# Exploring an antibody's interface with a molybdopterin synthase subunit

Our target was the molybdopterin synthase sulfur carrier subunit from a Hyphomicrobiales bacterium: MHITLQTFGAFRQFGQNIRLELSDDAKVADLRSPLIAALAEFGANFDIAGLVGSSRFATETEILEEDAILHNGNLITILPPVSGG

We started from this antibody Fv: VH: EVQLVESGPALVKPTQTLTLTCSFSGFSSSQLILEISWIRQPPGKALEWLALIESALDLPYITYSSSLKTRLTISKDTSKSQVVLTMTNMDPVDTATYYCARQKVPPDEDDLYFDLWGRGTLVTVSS VL: QPVLTQPPSASGTPGQRVTISCSGSSSNIGRYGVSWYQQVPGTAPKLLIYGNSNRPSGVPDRFSGSKSATSASLAISGLQSEDEADYYCAAIDDSNPSGLVFGGGTKLTVL

A model of the two together, with the target as the first chain:
């Protein structure tokens, strides 16, 4: 399946959207490894794995649990840890 | 129907702090994600982006214009369906119409746009 | 100086086609999509075009947008008197991926 992640906060420096390809049975937790791989080119000056590991995922209406089932065409936002404003 | 309405003082004296409110309505009670920017326009001049608040639940992600960041604070008032902008040390050059606008990102382009604008509120900074 | 450069004015007669240019750089238009806004004097801006060429619902198809390299263009065909307004282009710039930089605006006069 194809998933597009919309970016918030610290993720905006990597683009407004990040596209991932996953198996048809993927869960939310399965987003993290492909996302780290997709952002690997930014890793020289930034802890990508740490940022992705401490981030959460949301739809327009709910924060997603790690075991939630993904569906093709879901609109998902990645939420980094909140920094001070 | 989703609406944005700006409110605040029409007149502010130099050095005072301006507080503007963007009231939003017509949003579904189940909607978690909201992206609101403030933009200003001096009379007869171009639009200038000021600040963004991205809200997921009550978790705010905030970005300011680099030239104005020491003077700006943006927050969401969760109890009133409002976004609040504060700007310190006002000067006559800050005279402008202030808009709040909803921000969107299309899924097929690396892009931002403002699809919904408030009507704007004119703030005059004068002795 | 605005990061995006537009001509300060444009004009046409009813029925003509008018184009408004927006010049940027590799750090903005060369990398990100362009949006266009119409502002009738005394009113709030209104979205005309996003993602270079997409029209939101309610915008007539005589408005079209395009991009080539680091420049964008808004075209208005079948010009009408109600098209007399200010027009702004906007895009992300690499210096701040959370906001837009705007062009200086083009005042369109319908003669």
């Amino acid at each position: 399946m194809h998933i597009t992640l919309q970016t918030f906060g610290a993720f905006r420096q990597f683009g407004q959207n990040i596209r991932l390809e996953l198996s048809d049975d993927a869960k939310v937790a399965d987003l993290r490894s492909p996302l780290i791989a997709a952002l690997a080119e930014f890793g020289a000056n930034f802890d990508i794995a740490g940022l992705v590991g401490s981030s959460r995922f949301a739809t327009e209406t709910e924060i997603l649990e790690e075991d939630a089932i993904l569906h093709n065409g879901n609109l998902i936002t990645i939420l980094p840890p909140v920094s001070g404003g | 129907e989703v609406q944005l309405v700006e409110s605040g003082p029409a007149l502010v004296k130099p050095t005072q702090t301006l507080t503007l409110t963007c009231s939003f309505s017509g949003f579904s009670s189940s909607q978690l994600i909201l992206e609101i920017s403030w933009i200003r326009q001096p009379p007869g001049k171009a639009l200038e982006w000021l600040a963004l608040i991205e809200s997921a639940l009550d978790l705010p992600y905030i970005t300011y214009s680099s030239s104005l960041k020491t003077r700006l604070t943006i927050s969401k008032d969760t109890s009133k369906s409002q976004v609040v902008l504060t700007m310190t040390n006002m000067d006559p050059v800050d005279t402008a119409t202030y808009y709040c606008a909803r921000q969107k990102v299309p899924p097929d382009e690396d892009d931002l746009y403002f699809d919904l604008w408030g009507r704007g509120t004119l703030v005059t900074v004068s002795s | 100086q605005p990061v995006l450069t537009q001509p300060p004015s444009a004009s046409g007669t009813p029925g003509q086609r008018v184009t408004i240019s927006c010049s940027g750089s590799s750090s903005n238009i060369g990398r990100y999509g362009v949006s266009w806004y119409q502002q009738v004097p005394g009113t709030a801006p209104k979205l005309l075009i996003y993602g270079n060429s997409n029209r939101p619902s309610g915008v007539p198809d005589r408005f079209s947008g395009s991009k080539s390299a680091t420049s964008a263009s808004l075209a208005i065909s079948g010009l009408q008197s109600e098209d007399e307004a200010d027009y702004y282009c906007a895009a992300i710039d690499d210096s701040n991926p959370s906001g837009l930089v705007f062009g200086g605006g083009t005042k369109l006069t319908v003669l």

At the site, the target offered hydrophobic surface at Phe8, Ile63, Leu79 and Val82, a positive charge at Arg12, an acidic loop around Glu60, and hydrogen-bonding partners at Gln6, Gln16 and Asn17.

I'll label antibody residues HC or LC for the heavy or light chain, numbered sequentially along each; unlabelled residues belong to the target. Each variant was built on the best design so far, the template. The structures and binding effects, however plausible, were all computed rather than measured.

## HC Leu32→Asp

HC Leu32→Asp left the antibody binding far less tightly in the prediction. This CDR-H1 leucine had rested against the target loop from Glu60 to Ile63, with a backbone hydrogen bond to Glu60. Aspartate lost that bond and only grazed Glu60 and Thr61. Presumably it removed useful hydrophobic surface while bringing a negative charge to an acidic loop.

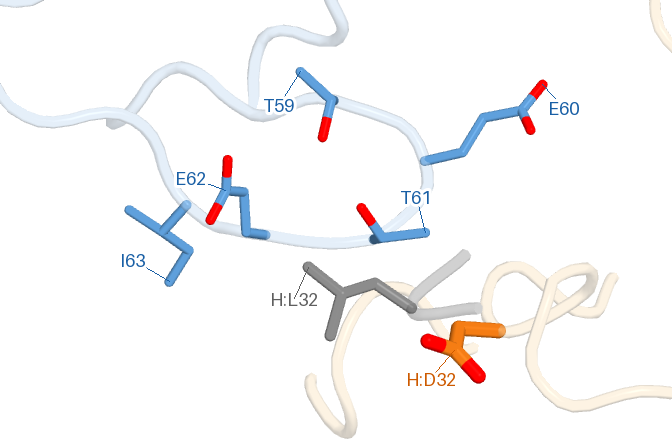
HC Leu32→Asp, with the old side chain gray, the new one orange and target residues Thr59 to Ile63 blue. Only one of the repeated predictions is pictured each time, with dashes for its possible hydrogen bonds; a bond that most other predictions lack is treated as absent in the text.

## HC Glu35→Lys and HC Leu59→Phe

With HC Glu35→Lys and HC Leu59→Phe in place, the antibody was predicted to bind better, and this became the template. In CDR-H2, phenylalanine kept leucine's contact with Val82. In CDR-H1, lysine still lay against Phe8, but a salt bridge to Arg12 gave way to two neighbouring positive charges. That would normally be unfavourable, so the contacts did not explain the gain.

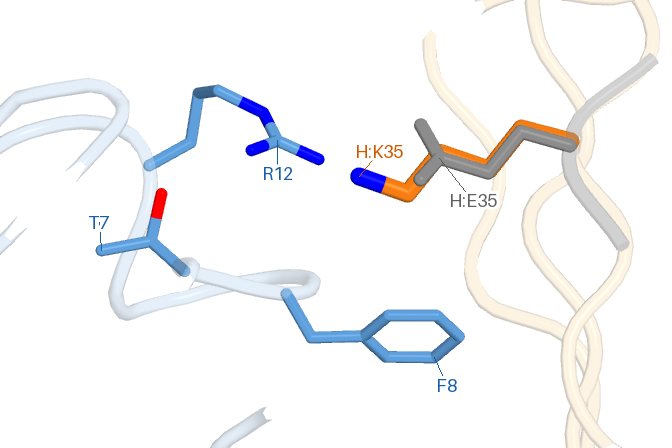
HC Glu35→Lys beside target Thr7, Phe8 and Arg12.

## HC Leu32→Trp and HC Ile33→Pro

When HC Leu32→Trp and HC Ile33→Pro were made, predicted binding went down. Tryptophan leaned on Glu60 but lost leucine's backbone bond and its packing from Thr61 to Ile63. Proline kept isoleucine's contact with Phe8 while giving up Glu60 and Thr77. The bulky ring, proline's restricted backbone, or both may have spoiled the fit of CDR-H1.

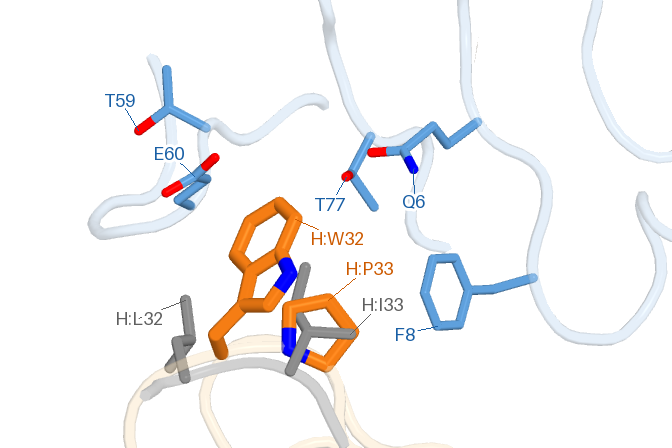
HC Leu32→Trp and HC Ile33→Pro near target Phe8, Glu60 and Thr77, with the old binder laid onto the new pose.

## HC Pro106→Leu and LC Ser98→Pro

Once the antibody acquired HC Pro106→Leu and LC Ser98→Pro, the modelled complex was much less stable. In the template, the CDR-H3 proline's backbone bonded to Asn17, and the CDR-L3 serine brushed Arg12. The variant could not be placed reliably on the target, so I can only suggest that removing one proline and adding another disturbed the loop shapes.

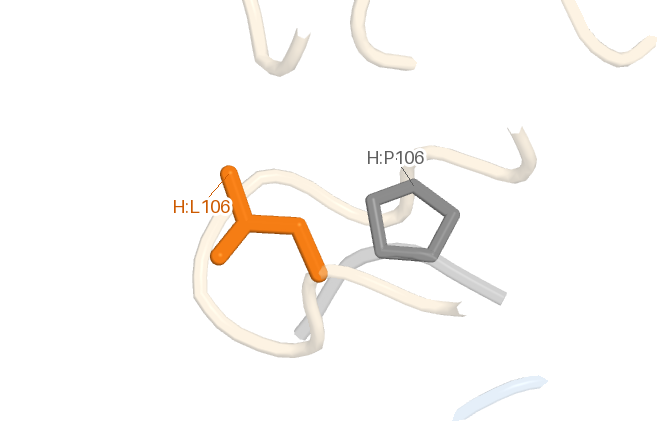
HC Pro106→Leu, with no target residue close enough to draw.

## HC Ser30→Leu and HC Pro106→Phe

HC Ser30→Leu with HC Pro106→Phe was a large loss for predicted binding. Leucine settled against Thr61, which serine had only skimmed, and HC Lys104 gained a salt bridge to Glu60. However, phenylalanine found no lasting contact, and CDR-H3 lost backbone bonds to Asn17 and Gln6. Both variants replacing HC Pro106 fared badly, suggesting that its ring shaped this loop, although neither changed it alone.

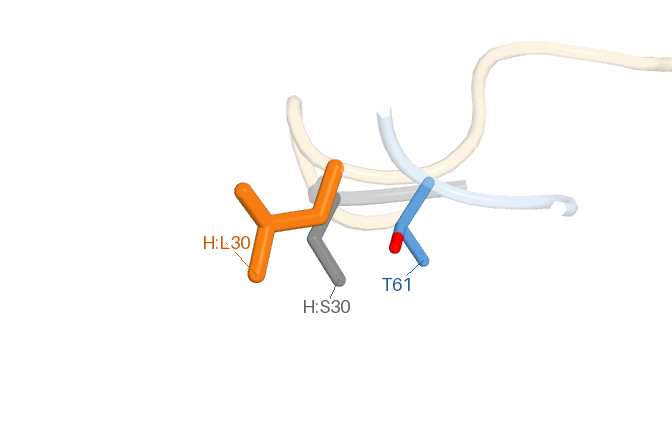
HC Ser30→Leu beside target Thr61.

## HC Ser55→Asp and HC Asp108→Glu

The variant carrying HC Ser55→Asp and HC Asp108→Glu showed essentially no change in computed affinity. Before and after, HC position 55 hardly reached Phe8 and HC position 108 hardly reached Arg19. These fringe positions apparently tolerated the substitutions, and the template stayed.

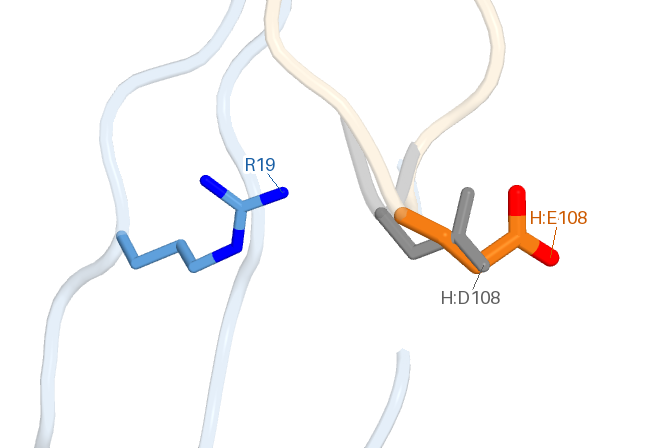
HC Asp108→Glu beside target Arg19.

## HC Leu112→Met and LC Ser98→Thr

HC Leu112→Met and LC Ser98→Thr left the antibody with a much weaker predicted hold. Methionine, like leucine, only grazed Gln16. Threonine pressed against Arg12 more than serine had, while neighbouring LC Pro97 lost its packing there. Threonine may have displaced a better contact, but this small rearrangement hardly explained so large a loss.

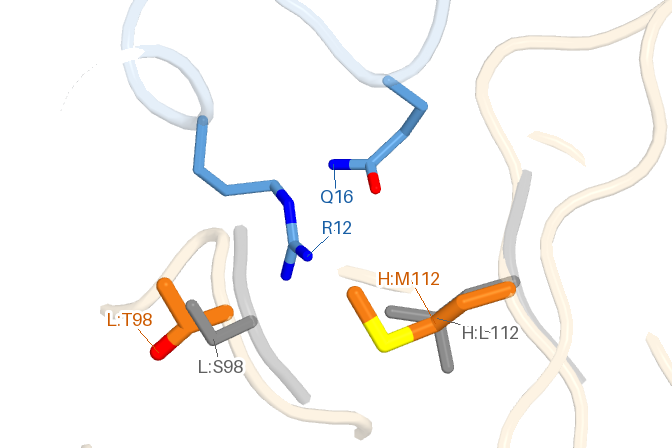
LC Ser98→Thr and HC Leu112→Met with target Arg12 and Gln16.

## HC Phe59→Leu and HC Asp111→Glu

With HC Phe59→Leu and HC Asp111→Glu, the antibody was expected to bind about the same, and neither was kept. The restored leucine still met Val82, and either acid merely brushed Gln16. This hinted that the earlier gain owed more to HC Lys35 than to HC Phe59, though the accompanying substitution left that uncertain.

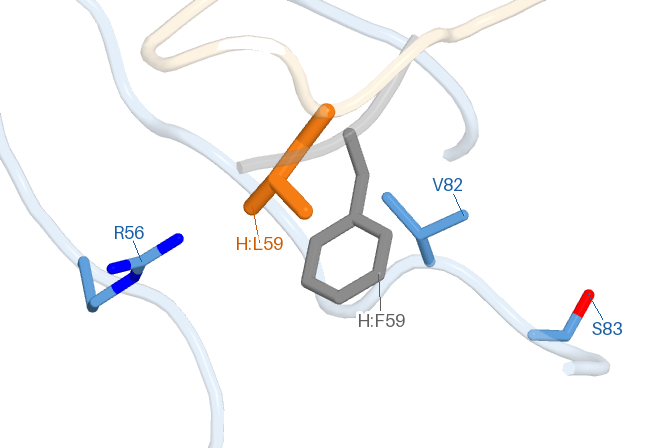
HC Phe59→Leu near target Arg56, Val82 and Ser83.

## HC Gln103→Glu and HC Asp111→Ser

When HC Gln103→Glu and HC Asp111→Ser were introduced, predicted binding went up, and both entered the template. Glutamine had made no stable contact, whereas the similarly sized glutamate formed a salt bridge with Arg12. Serine, like aspartate, stayed at the edge of Gln16. The new charge pair was the likelier cause, perhaps also offsetting HC Lys35 near Arg12, but it was never tested alone.

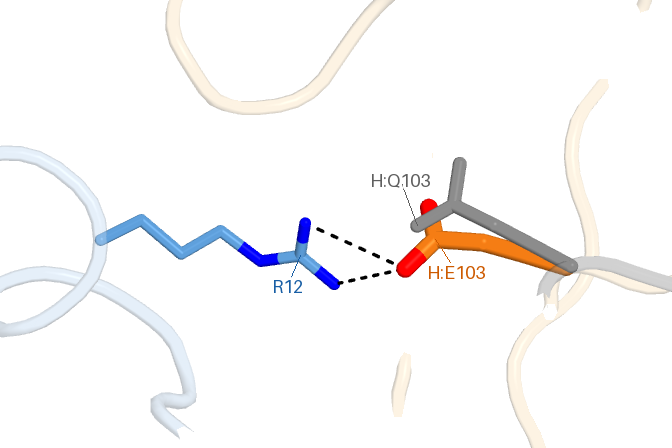
HC Gln103→Glu beside target Arg12.

## HC Phe59→Arg and HC Pro107→Val

After HC Phe59→Arg and HC Pro107→Val, the modelled complex was about as stable as before. Arginine kept the contact with Val82 but lost the one phenylalanine had made with Arg56 in this template. Valine preserved the backbone bond to Arg19 and added packing against Leu75. Gains and losses may have cancelled, and the template stood.

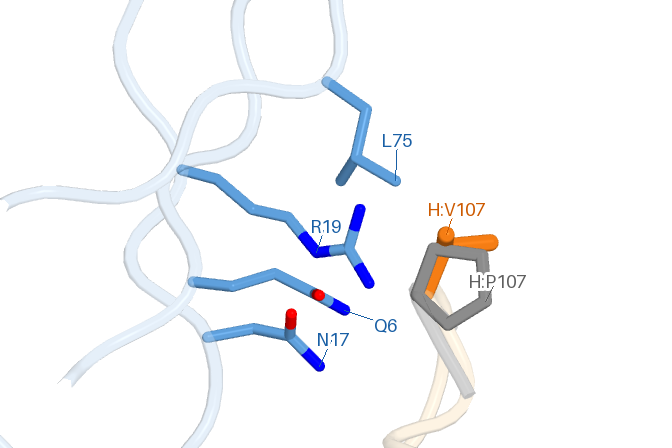
HC Pro107→Val among target Gln6, Asn17, Arg19 and Leu75.

## HC Ser111→His

HC Ser111→His was neutral for predicted binding and was not carried forward. Histidine made the same glancing contact with Gln16 as serine, suggesting that there was room for a ring but little for it to grip.

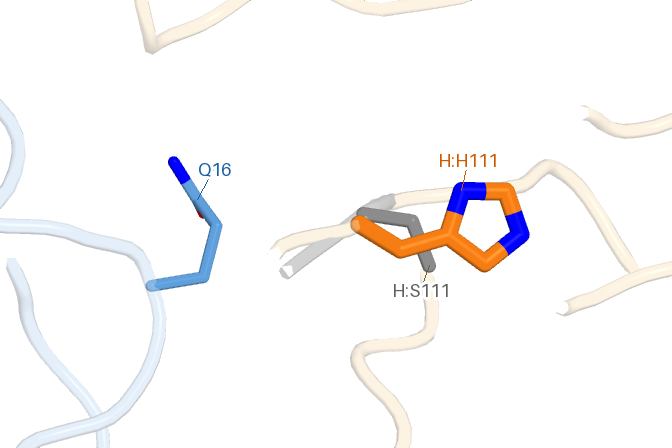
HC Ser111→His beside target Gln16.

## HC Phe59→Tyr and LC Ser98→Tyr

The variant combining HC Phe59→Tyr and LC Ser98→Tyr gave no real change in computed affinity. The HC tyrosine held Val82 but lost Arg56. The LC tyrosine went beyond serine's faint contact, lying against Gly9 and Arg12 and hydrogen-bonding to the Gly9 backbone. The added contacts brought no net benefit, so the template remained.

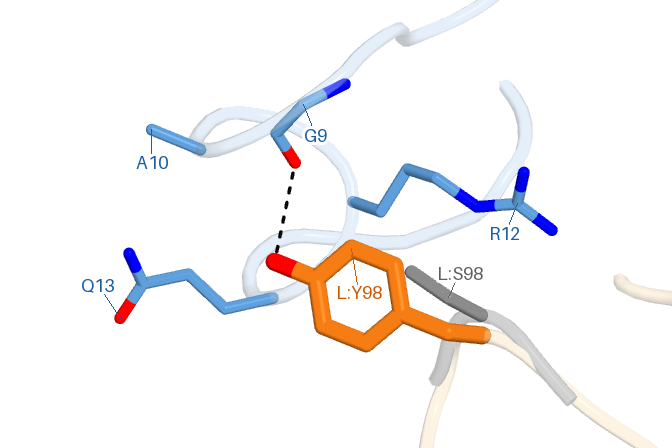
LC Ser98→Tyr near target Gly9, Ala10, Arg12 and Gln13.

## HC Ser30→Asn

HC Ser30→Asn left the antibody binding about as tightly in the prediction and was not kept. Both small polar side chains only skimmed Glu60 and Thr61, so there was probably little to gain or lose.

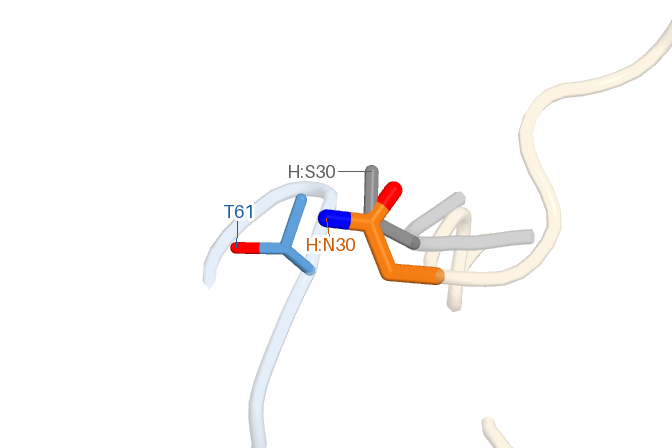
HC Ser30→Asn beside target Thr61.

## HC Pro60→Ile

With HC Pro60→Ile in place, the antibody was predicted to bind better, giving us a new template. Isoleucine, like proline, scarcely reached Val82. The difference appeared next door, where HC Phe59 gained packing against Ile63 and Leu79. Releasing proline's backbone constraint plausibly let CDR-H2 lay that aromatic ring on the hydrophobic surface. A substitution can matter through what its neighbour does.

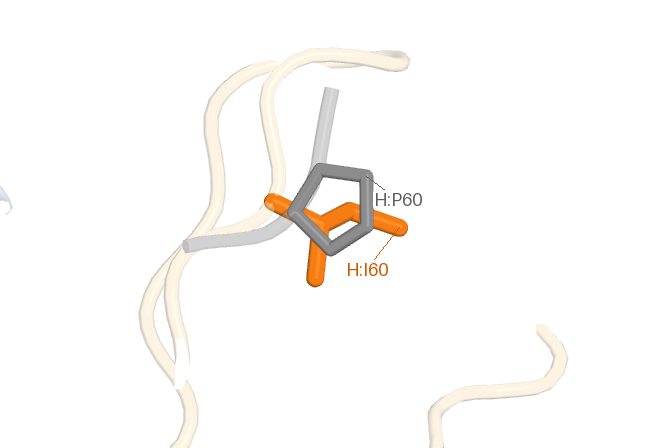
HC Pro60→Ile, with no target residue near enough to show.

## HC Leu32→Gln and HC Phe59→Val

When HC Leu32→Gln and HC Phe59→Val were made, predicted binding fell. Glutamine retained the backbone bond to Glu60 but lost the packing from Thr61 to Ile63. Valine only grazed Arg56 and Val82, where phenylalanine had covered both, along with Ile63 and Leu79. Each substitution removed nonpolar contact, so either could have contributed.

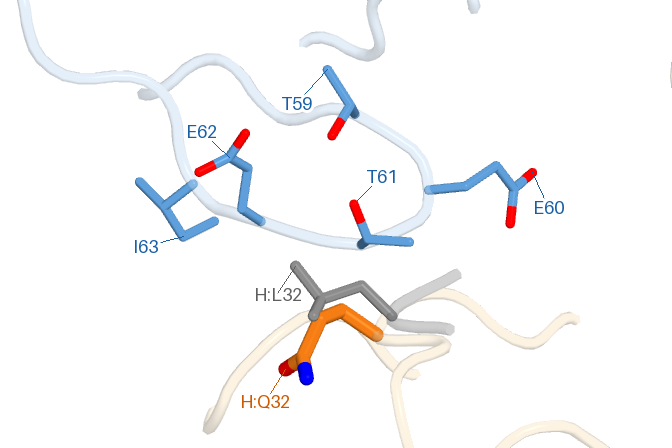
HC Leu32→Gln beside target residues Thr59 to Ile63.

## HC Ile60→Val

Once the antibody acquired HC Ile60→Val, the modelled complex was about as stable as before, and the template kept isoleucine. Both residues made only slight contact with Val82. That fitted the idea that removing proline had mattered more than the exact size of its replacement.

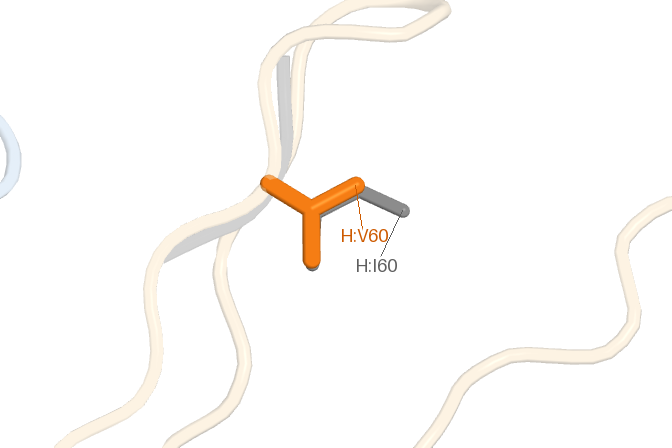
HC Ile60→Val, with no target residue within drawing range.

## HC Ser30→Ile and HC Leu32→Val

HC Ser30→Ile with HC Leu32→Val was neutral for predicted binding, leaving the template unchanged. Valine lost Ile63 but kept the Glu60 backbone bond and the packing against Thr61 and Glu62. Isoleucine rested on Thr61 more fully than serine had. A smaller aliphatic residue thus seemed acceptable at HC position 32, possibly helped by that added contact.

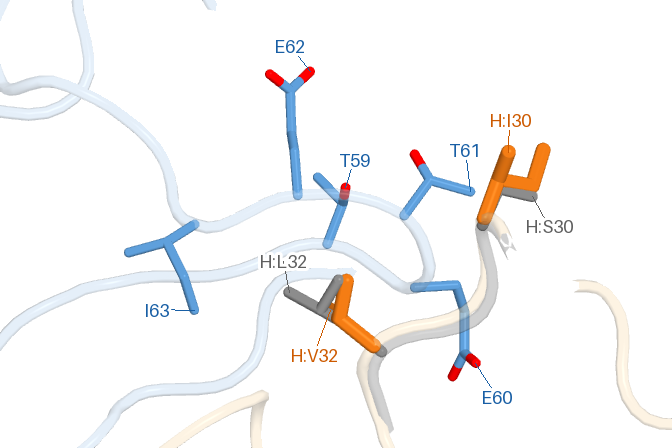
HC Leu32→Val and HC Ser30→Ile along target residues Thr59 to Ile63.

## HC Leu57→Thr and HC Ser111→Lys

The variant with HC Leu57→Thr and HC Ser111→Lys showed a loss in computed affinity. Old and new residues alike just brushed Ile63 and Gln16, respectively. Elsewhere, HC Val105 lost its packing against Gln6, while new contacts formed with Thr7 and Arg12. These mixed shifts offered no clear explanation.

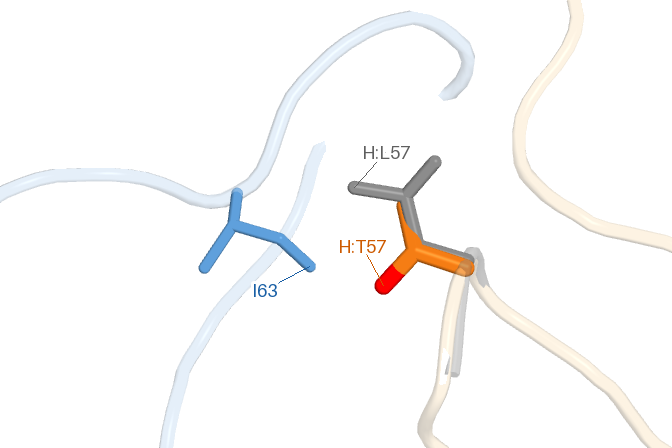
HC Leu57→Thr beside target Ile63.

## The resulting design

The best design was the template established by HC Pro60→Ile, which also carried HC Glu35→Lys, HC Leu59→Phe, HC Gln103→Glu and HC Asp111→Ser. It was predicted to bind far better than the start, with a confidently modelled interface.

Its sequence was: VH: EVQLVESGPALVKPTQTLTLTCSFSGFSSSQLILKISWIRQPPGKALEWLALIESALDFIYITYSSSLKTRLTISKDTSKSQVVLTMTNMDPVDTATYYCAREKVPPDEDSLYFDLWGRGTLVTVSS VL: QPVLTQPPSASGTPGQRVTISCSGSSSNIGRYGVSWYQQVPGTAPKLLIYGNSNRPSGVPDRFSGSKSATSASLAISGLQSEDEADYYCAAIDDSNPSGLVFGGGTKLTVL

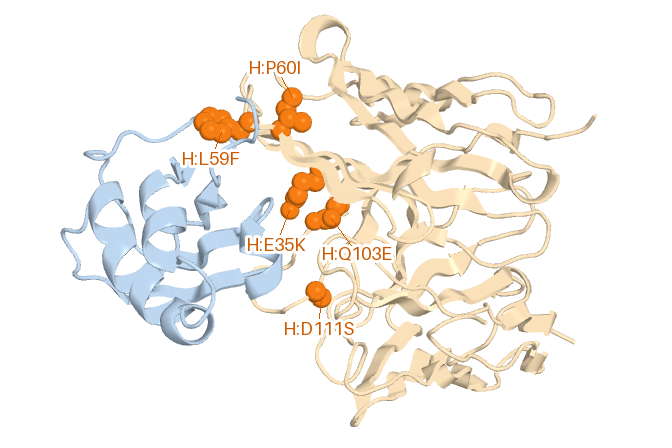
The final complex, with the target pale blue, the binder pale orange and side chains that differ from the start as orange spheres.

## What this target wants from a binder

The predictions favoured an aliphatic side chain at HC position 32, packed against the Glu60 loop and bonded to its backbone. HC Ile33 and HC Tyr61 covered Phe8, and HC Tyr61 also reached Leu79 and Val82. HC position 59 accepted several sizeable side chains, but phenylalanine spread furthest once proline was gone from HC position 60, where isoleucine and valine served about equally.

Around Arg12, the favoured design placed acids at HC positions 54 and 103, alongside the unexplained HC Lys35. CDR-H3 held Gln6 and Asn17 through backbone hydrogen bonds, apparently supported by HC Pro106, while HC Asp110, LC Ile92 and LC Pro97 engaged Gln16.

The clearest thing to avoid was aspartate at HC position 32. With less certainty, because the substitutions came in pairs, the predictions also disfavoured tryptophan or glutamine there, proline at HC position 33, valine at HC position 59, replacing HC Pro106, and proline or threonine at LC position 98, where tyrosine was tolerated.